# A nanobody against the protein component of ribonuclease P

An isoleucine on one of the target's helices lies against the side of this nanobody, where framework residues and the CDR2 loop meet it. The target is the ribonuclease P protein component from Acidobacteriota, possibly one domain of it. All structures and outcomes here come from computation, and no binding has been measured.

Target sequence: MPKSISLRKSQEFRTVYEKGKRLDGHFITVFVSPNHLDCHRLGITASRKVSLRAVDRNRLKRLIRETFRLSEIVVSSTEKRYDWVINVKRSLLKVKLADSLKDFQRLISCLAIEEESKTYQAGQEKP

Starting nanobody: QVQLVESGGGLVQAGGSLRLSCVVSGSISSDTNMGWYRQAPGKQRELVAAILFDGFKLYVDSVKGRFTISKDNAKKTVYLQMNSLKPEDTADYFCNLLDLSDDVRQVWGQGTQVTVSS

Predicted complex (target, then binder):
Amino acid sequence: MPKSISLRKSQEFRTVYEKGKRLDGHFITVFVSPNHLDCHRLGITASRKVSLRAVDRNRLKRLIRETFRLSEIVVSSTEKRYDWVINVKRSLLKVKLADSLKDFQRLISCLAIEEESKTYQAGQEKP
Amino acid sequence: QVQLVESGGGLVQAGGSLRLSCVVSGSISSDTNMGWYRQAPGKQRELVAAILFDGFKLYVDSVKGRFTISKDNAKKTVYLQMNSLKPEDTADYFCNLLDLSDDVRQVWGQGTQVTVSS
Repeated sequence: MPKSISLRKSQEFRTVYEKGKRLDGHFITVFVSPNHLDCHRLGITASRKVSLRAVDRNRLKRLIRETFRLSEIVVSSTEKRYDWVINVKRSLLKVKLADSLKDFQRLISCLAIEEESKTYQAGQEKP
Repeated sequence: QVQLVESGGGLVQAGGSLRLSCVVSGSISSDTNMGWYRQAPGKQRELVAAILFDGFKLYVDSVKGRFTISKDNAKKTVYLQMNSLKPEDTADYFCNLLDLSDDVRQVWGQGTQVTVSS
């Protein structure tokens, strides 16, 4: 499993939102930015607009942490290390781990394809 | 009760080829990730290749162009074709399964040794 170090500071979240790539899923939105560290970092946003109940927001955060942990096979496929910010959507309230995993893994697969394409172009020639 | 049994490892000279097989016993859903990891002595286990629940294939950079992952759903088997083998490919190779059914499960095989001599 990639070591999941939390993003803590507002500026760290802001940097990912401003500079990172946005990947939209059914249940989550993923923002991802290269961090030039030796590890991935994870931040999770579960706002009151998703649920007013703290127990719900905490359950969704735990669901996302478990999703990230079980997606090591996909996350490890990238050569770069990233800061990840995951915004939960209200639709996540209605689903379980399997749905969260499928949504996340599909989005990360798209990122891996795009990263490989950029590496190939850089290593060959620029259009 | 799901079990994974790897086979196909062995000793091969650099430049040679091997095909690993991983046979799944037991009941799994159609929504399953399957993949291969490897671990050299004293090193951390690393991803080699995976085929995701939607059929998408992933490879670590060091094996792209040399290794091919595939599966045969009728035989419940995942394969790793390893061509142009290098001494740095020497490791224990482990099959991994993540079943994305209602009760998410992860299963590991016992491993099969691949040794590539120069």

Numbering is sequential along each chain rather than by an antibody scheme. That isoleucine is the target's Ile73, covered by the binder's Tyr37, Leu47 and Ala50. Nearby, CDR3 rests on the target's Leu70, Leu97, Ala98, Leu101 and Lys102, while CDR1 makes polar contacts with Lys102 and Gln105.

## 1. Phe56 to Tyr

Changing the binder's Phe56 to Tyr, in CDR2, leaves predicted binding about the same. Phenylalanine packs on the target's Ser109 and Ile113. Tyrosine keeps both, reaches Ala112 and hydrogen bonds to Glu116. The new bond may only replace one that water would supply. The starting design stays.

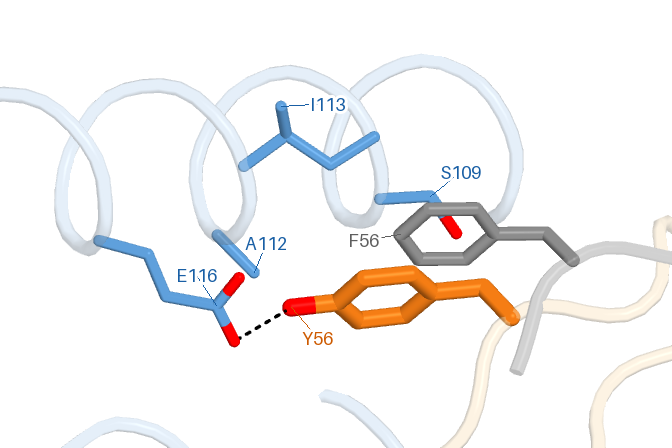
Phe56 to Tyr beside Ser109, Ala112, Ile113 and Glu116, with the old side chain gray, the new one orange and target residues blue. These views use one predicted model apiece and draw its polar contacts as dashes; some don't hold up in repeat predictions, and the text doesn't count them.

## 2. Leu100 to Tyr

Leu100 to Tyr, in CDR3, brings a large predicted loss. Leucine lies against the target's Leu101 and Lys102, and tyrosine adds contact with Ala98 and a hydrogen bond to Gln105. These additions do not explain the loss, though a long, rigid ring may sit poorly against this helix. Leu100 stays.

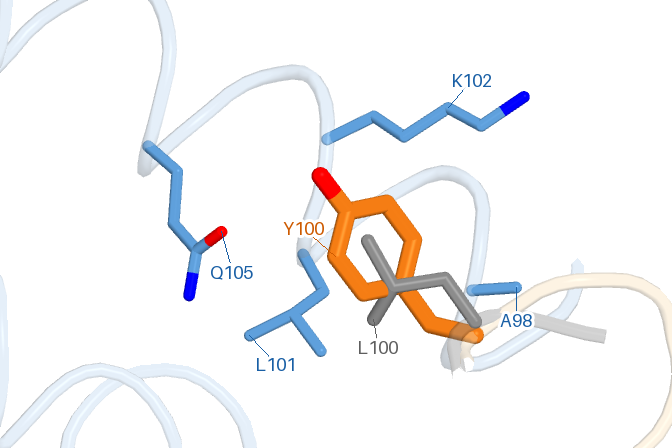
Leu100 to Tyr with the target's Ala98, Leu101, Lys102 and Gln105.

## 3. Gly35 to Asn

With Gly35 changed to Asn in CDR1, predicted binding holds steady. Glycine hardly reaches the target's Ile73. Asparagine packs against it, but the binder's Ala50 stops doing so, which suggests that one contact simply replaces another. The change is dropped.

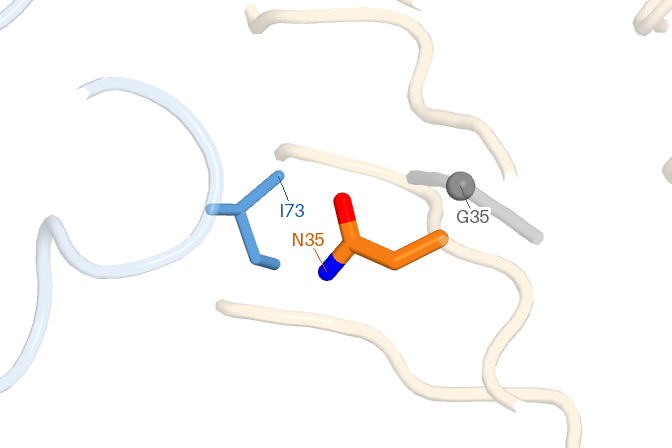
Gly35 to Asn beside the target's Ile73.

## 4. Leu52 to Ile and Phe56 to Thr

The mutant with Leu52 to Ile and Phe56 to Thr, both in CDR2, is expected to be a stronger binder. Isoleucine keeps leucine's contact with the target's Val74, while threonine only grazes Ser109 and Ile113, where the ring had packed. A backbone hydrogen bond also appears between the binder's Arg45 and the target's Met1.

The ring at 56 seems dispensable, but neither change can be credited alone. Both are carried forward in the best design so far.

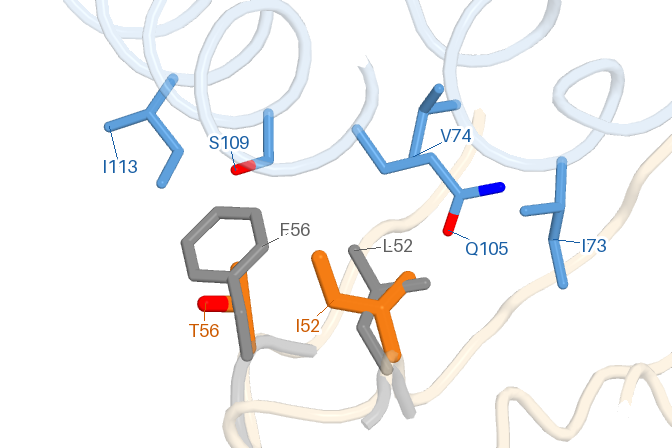
Leu52 to Ile and Phe56 to Thr with the target's Ile73, Val74, Gln105, Ser109 and Ile113.

## 5. Asn33 to Trp

Asn33 to Trp, in CDR1, gives a large predicted loss against the best design so far. Asparagine hydrogen bonds to the target's Gln105. With tryptophan, the nanobody cannot be placed reliably, so its contacts are unknown. The bulky ring probably does not fit where a small polar group does, and it is not kept.

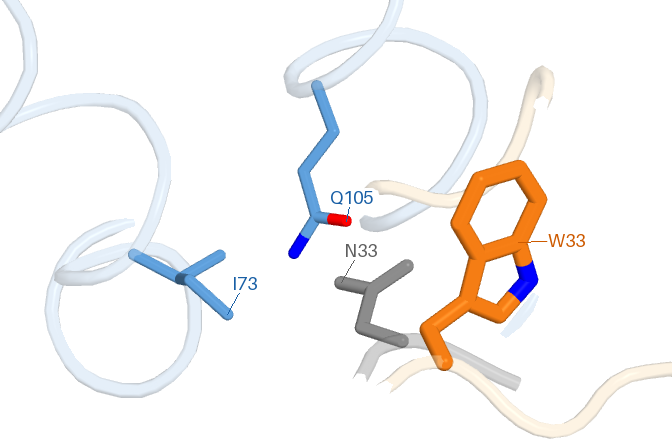
Asn33 to Trp, laid onto the earlier design's pose, near the target's Ile73 and Gln105.

## 6. Met34 to Ser

Changing Met34 to Ser, also in CDR1, yields a predicted gain. Both side chains have only marginal contact with the target's Ile73, and the backbone bond from the binder's Arg45 to the target's Met1 disappears. The contacts do not account for the gain, which might come indirectly from how the loop sits. Ser34 joins Ile52 and Thr56 in the best design so far.

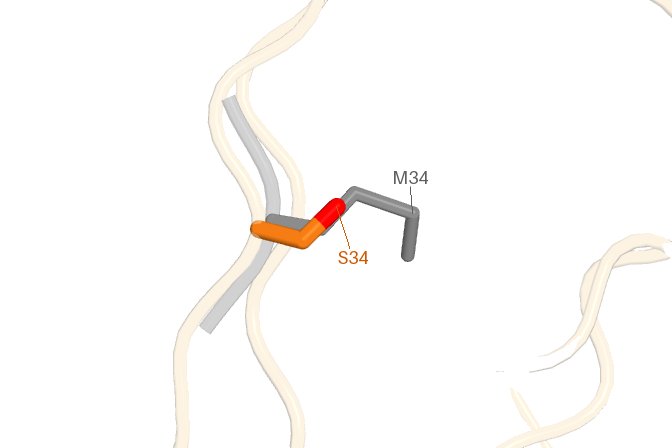
Met34 to Ser, with no target residue close enough to be drawn.

## 7. Thr56 to Ile and Leu100 to Ile

Together, Thr56 to Ile in CDR2 and Leu100 to Ile in CDR3 make little predicted difference. Ile56 turns a light touch on the target's Ser109 and Ile113 into packing, and Ile100 adds Ala98 to the contacts with Leu101 and Lys102. The binder's Asn33 now meets Ile73, while its Lys64 loses a salt bridge to the target's Glu79. The added hydrophobic contact brings no net benefit, and neither change is kept.

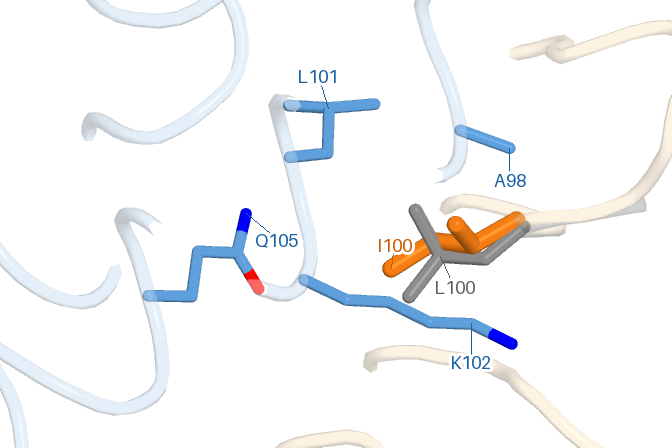
Leu100 to Ile with the target's Ala98, Leu101, Lys102 and Gln105.

## 8. Ile52 to Asp

The Ile52 to Asp mutant, in CDR2, is expected to be a much weaker binder. In the best design so far, isoleucine only brushes the target's Ile73, Val74, Gln105 and Ser109, yet aspartate leaves the complex without a dependable pose. A likely reason is the cost of taking a charge out of water and placing it beside nonpolar side chains. Ile52 stays.

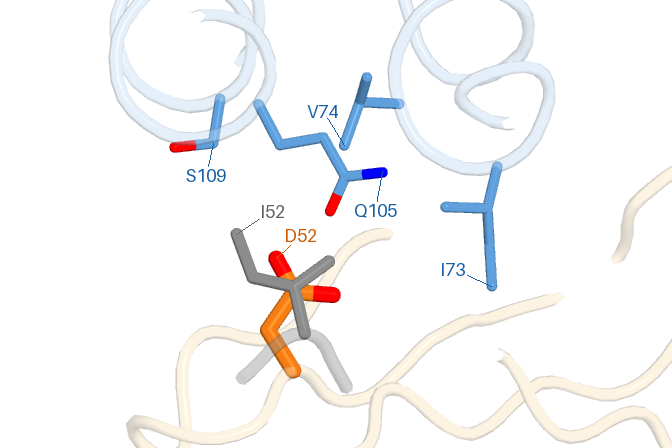
Ile52 to Asp, laid onto the earlier design's pose, near the target's Ile73, Val74, Gln105 and Ser109.

## 9. Lys57 to Met

Predicted binding is essentially unchanged when Lys57 becomes Met in CDR2. Neither side chain makes a lasting contact with the target, so the positive charge probably matters little to the interface. Lysine is retained.

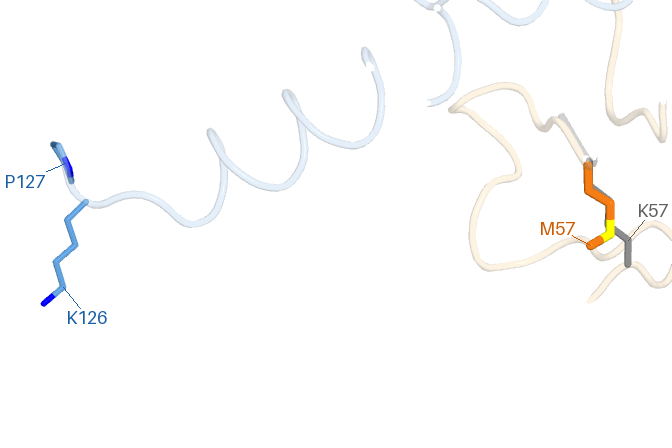
Lys57 to Met with the target's Lys126 and Pro127.

## 10. Tyr59 to Asn

Tyr59 to Asn, at the end of CDR2, gives neither a predicted gain nor a loss. Tyrosine skims the target's Ser77, and asparagine has no consistent contact. The salt bridge between the binder's Lys64 and the target's Glu79 also goes, suggesting that neither interaction carries much weight. The change is set aside.

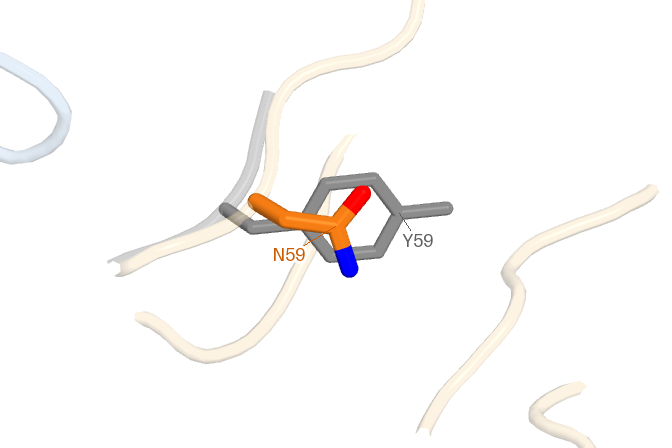
Tyr59 to Asn, with no target residue near enough to be shown.

## 11. Gly35 to Leu

A predicted loss follows from changing Gly35 to Leu in CDR1. Leucine packs on the target's Ile73, which glycine scarcely reaches. However, the binder's Leu47 loses Ser76, its Leu98 loses Leu70, and the Lys64 salt bridge to Glu79 breaks. There seems to be room for asparagine here, whereas the bulkier leucine may push neighbouring surfaces apart. Gly35 stays.

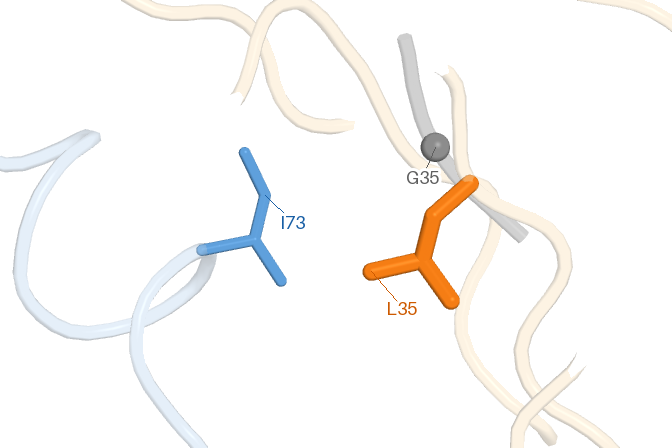
Gly35 to Leu beside the target's Ile73.

## 12. Leu58 to Val and Leu100 to Phe

With Leu58 to Val in CDR2 and Leu100 to Phe in CDR3, the mutant is expected to be a weaker binder. Leu58 spans the target's Val74, Ser77 and Ser109, while the shorter valine reaches only Ser77. Phe100 keeps the contacts with Leu101 and Lys102, and the binder's Lys64 again loses Glu79.

Either change could be responsible, since valine gives up packing and phenylalanine puts a ring where tyrosine fared badly. Both are dropped.

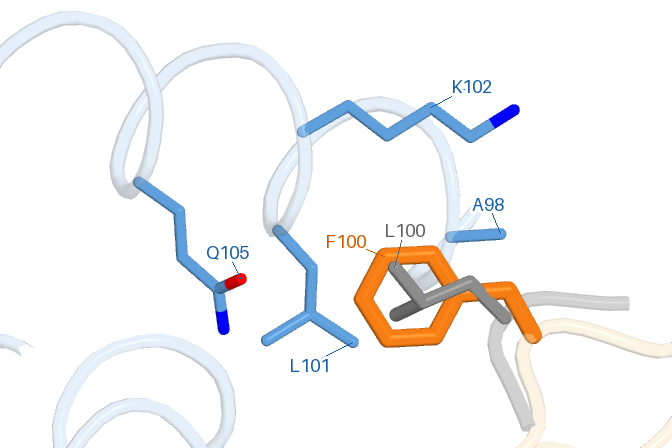
Leu100 to Phe with the target's Ala98, Leu101, Lys102 and Gln105.

## 13. Leu98 to Phe

Leu98 to Phe, in CDR3, produces a predicted loss. Both residues pack on the target's Leu70, so the contacts offer no explanation. The flat, larger ring may match this surface less well than a branched chain. Leucine remains.

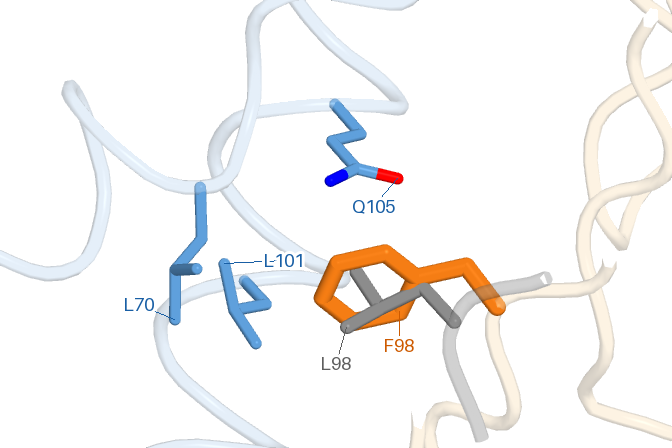
Leu98 to Phe with the target's Leu70, Leu101 and Gln105.

## 14. Leu100 to Ile

On its own, Leu100 to Ile in CDR3 leaves predicted binding level. As in mutant 7, isoleucine adds the target's Ala98 to Leu101 and Lys102, and the binder's Asn33 meets Ile73. The position appears to accept either aliphatic isomer more readily than a ring. The best design so far keeps Leu100.

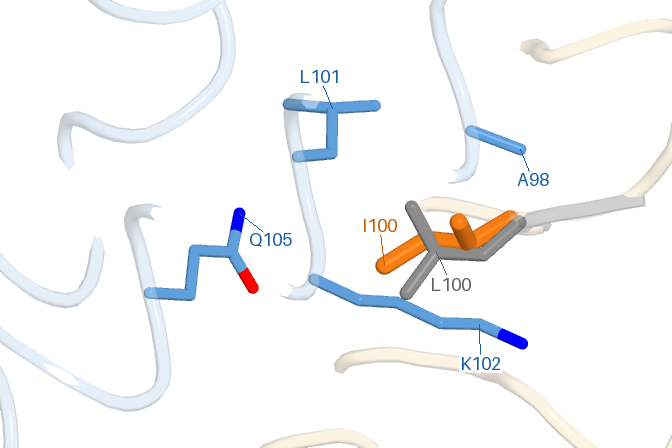
Leu100 to Ile among the target's Ala98, Leu101, Lys102 and Gln105.

## 15. Asn33 to Thr

Changing Asn33 to Thr in CDR1 gives a predicted gain. Threonine preserves the hydrogen bond to the target's Gln105 and also packs against that residue, while the binder's Tyr37 regains its contact with Ile73. A hydroxyl and a methyl on one compact side chain plausibly provide both bonding and packing without tryptophan's bulk. The change is kept.

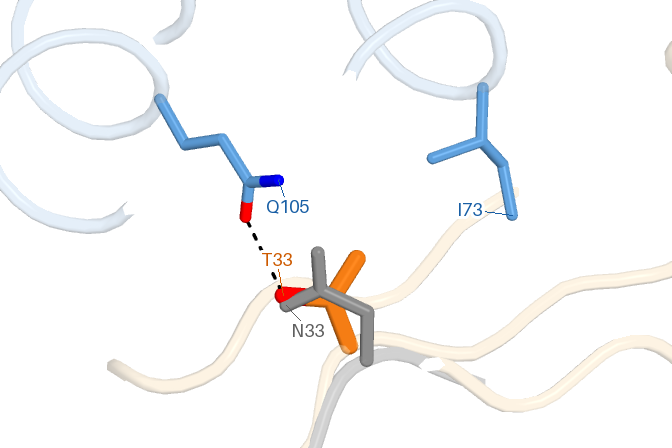
Asn33 to Thr with the target's Ile73 and Gln105.

## The final design

Mutant 15 is the best overall, carrying Asn33 to Thr, Met34 to Ser, Leu52 to Ile and Phe56 to Thr. It is expected to be a much stronger binder than the starting nanobody, and its interface is modelled with confidence.

Final sequence: QVQLVESGGGLVQAGGSLRLSCVVSGSISSDTTSGWYRQAPGKQRELVAAIIFDGTKLYVDSVKGRFTISKDNAKKTVYLQMNSLKPEDTADYFCNLLDLSDDVRQVWGQGTQVTVSS

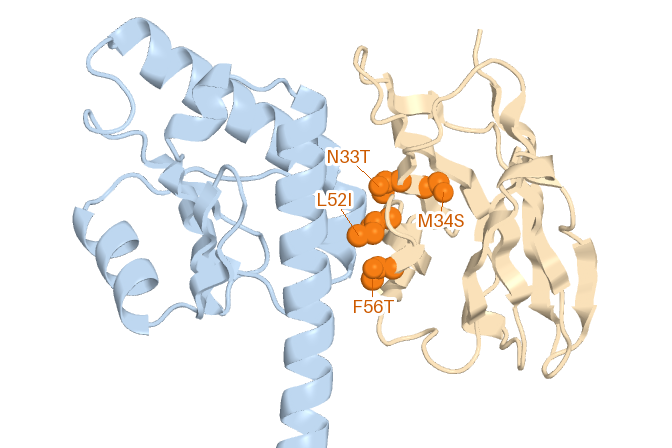
The final complex, with the target pale blue, the binder pale orange and the side chains that differ from the start as orange spheres.

## What this target wants

The predictions favor nonpolar cover over the target's helices. The binder's Tyr37, Leu47 and Ala50 enclose Ile73, and Leu58 stretches across Val74, Ser77 and Ser109. In CDR3, Leu98, Leu100 and Val104 cover the patch formed by Leu70, Leu97, Ala98 and Leu101. Leucine suits position 98, and either leucine or isoleucine suits 100.

On the polar side, the target's Lys102 pairs with the binder's Asp31 and rests against Phe53, although neither was varied. Gln105 is best served by a small hydrogen-bonding residue at 33, with threonine preferred. The predictions also favor Ser34, for unclear reasons, and a nonpolar residue at 52. Position 56 needs no ring, and positions 57 and 59 appear tolerant.

The predictions argue against aspartate at 52, tryptophan at 33, leucine at 35 and aromatic rings at 98 or 100. Extra contacts often bring no predicted gain on this surface, where compact side chains that preserve the surrounding packing generally fare best.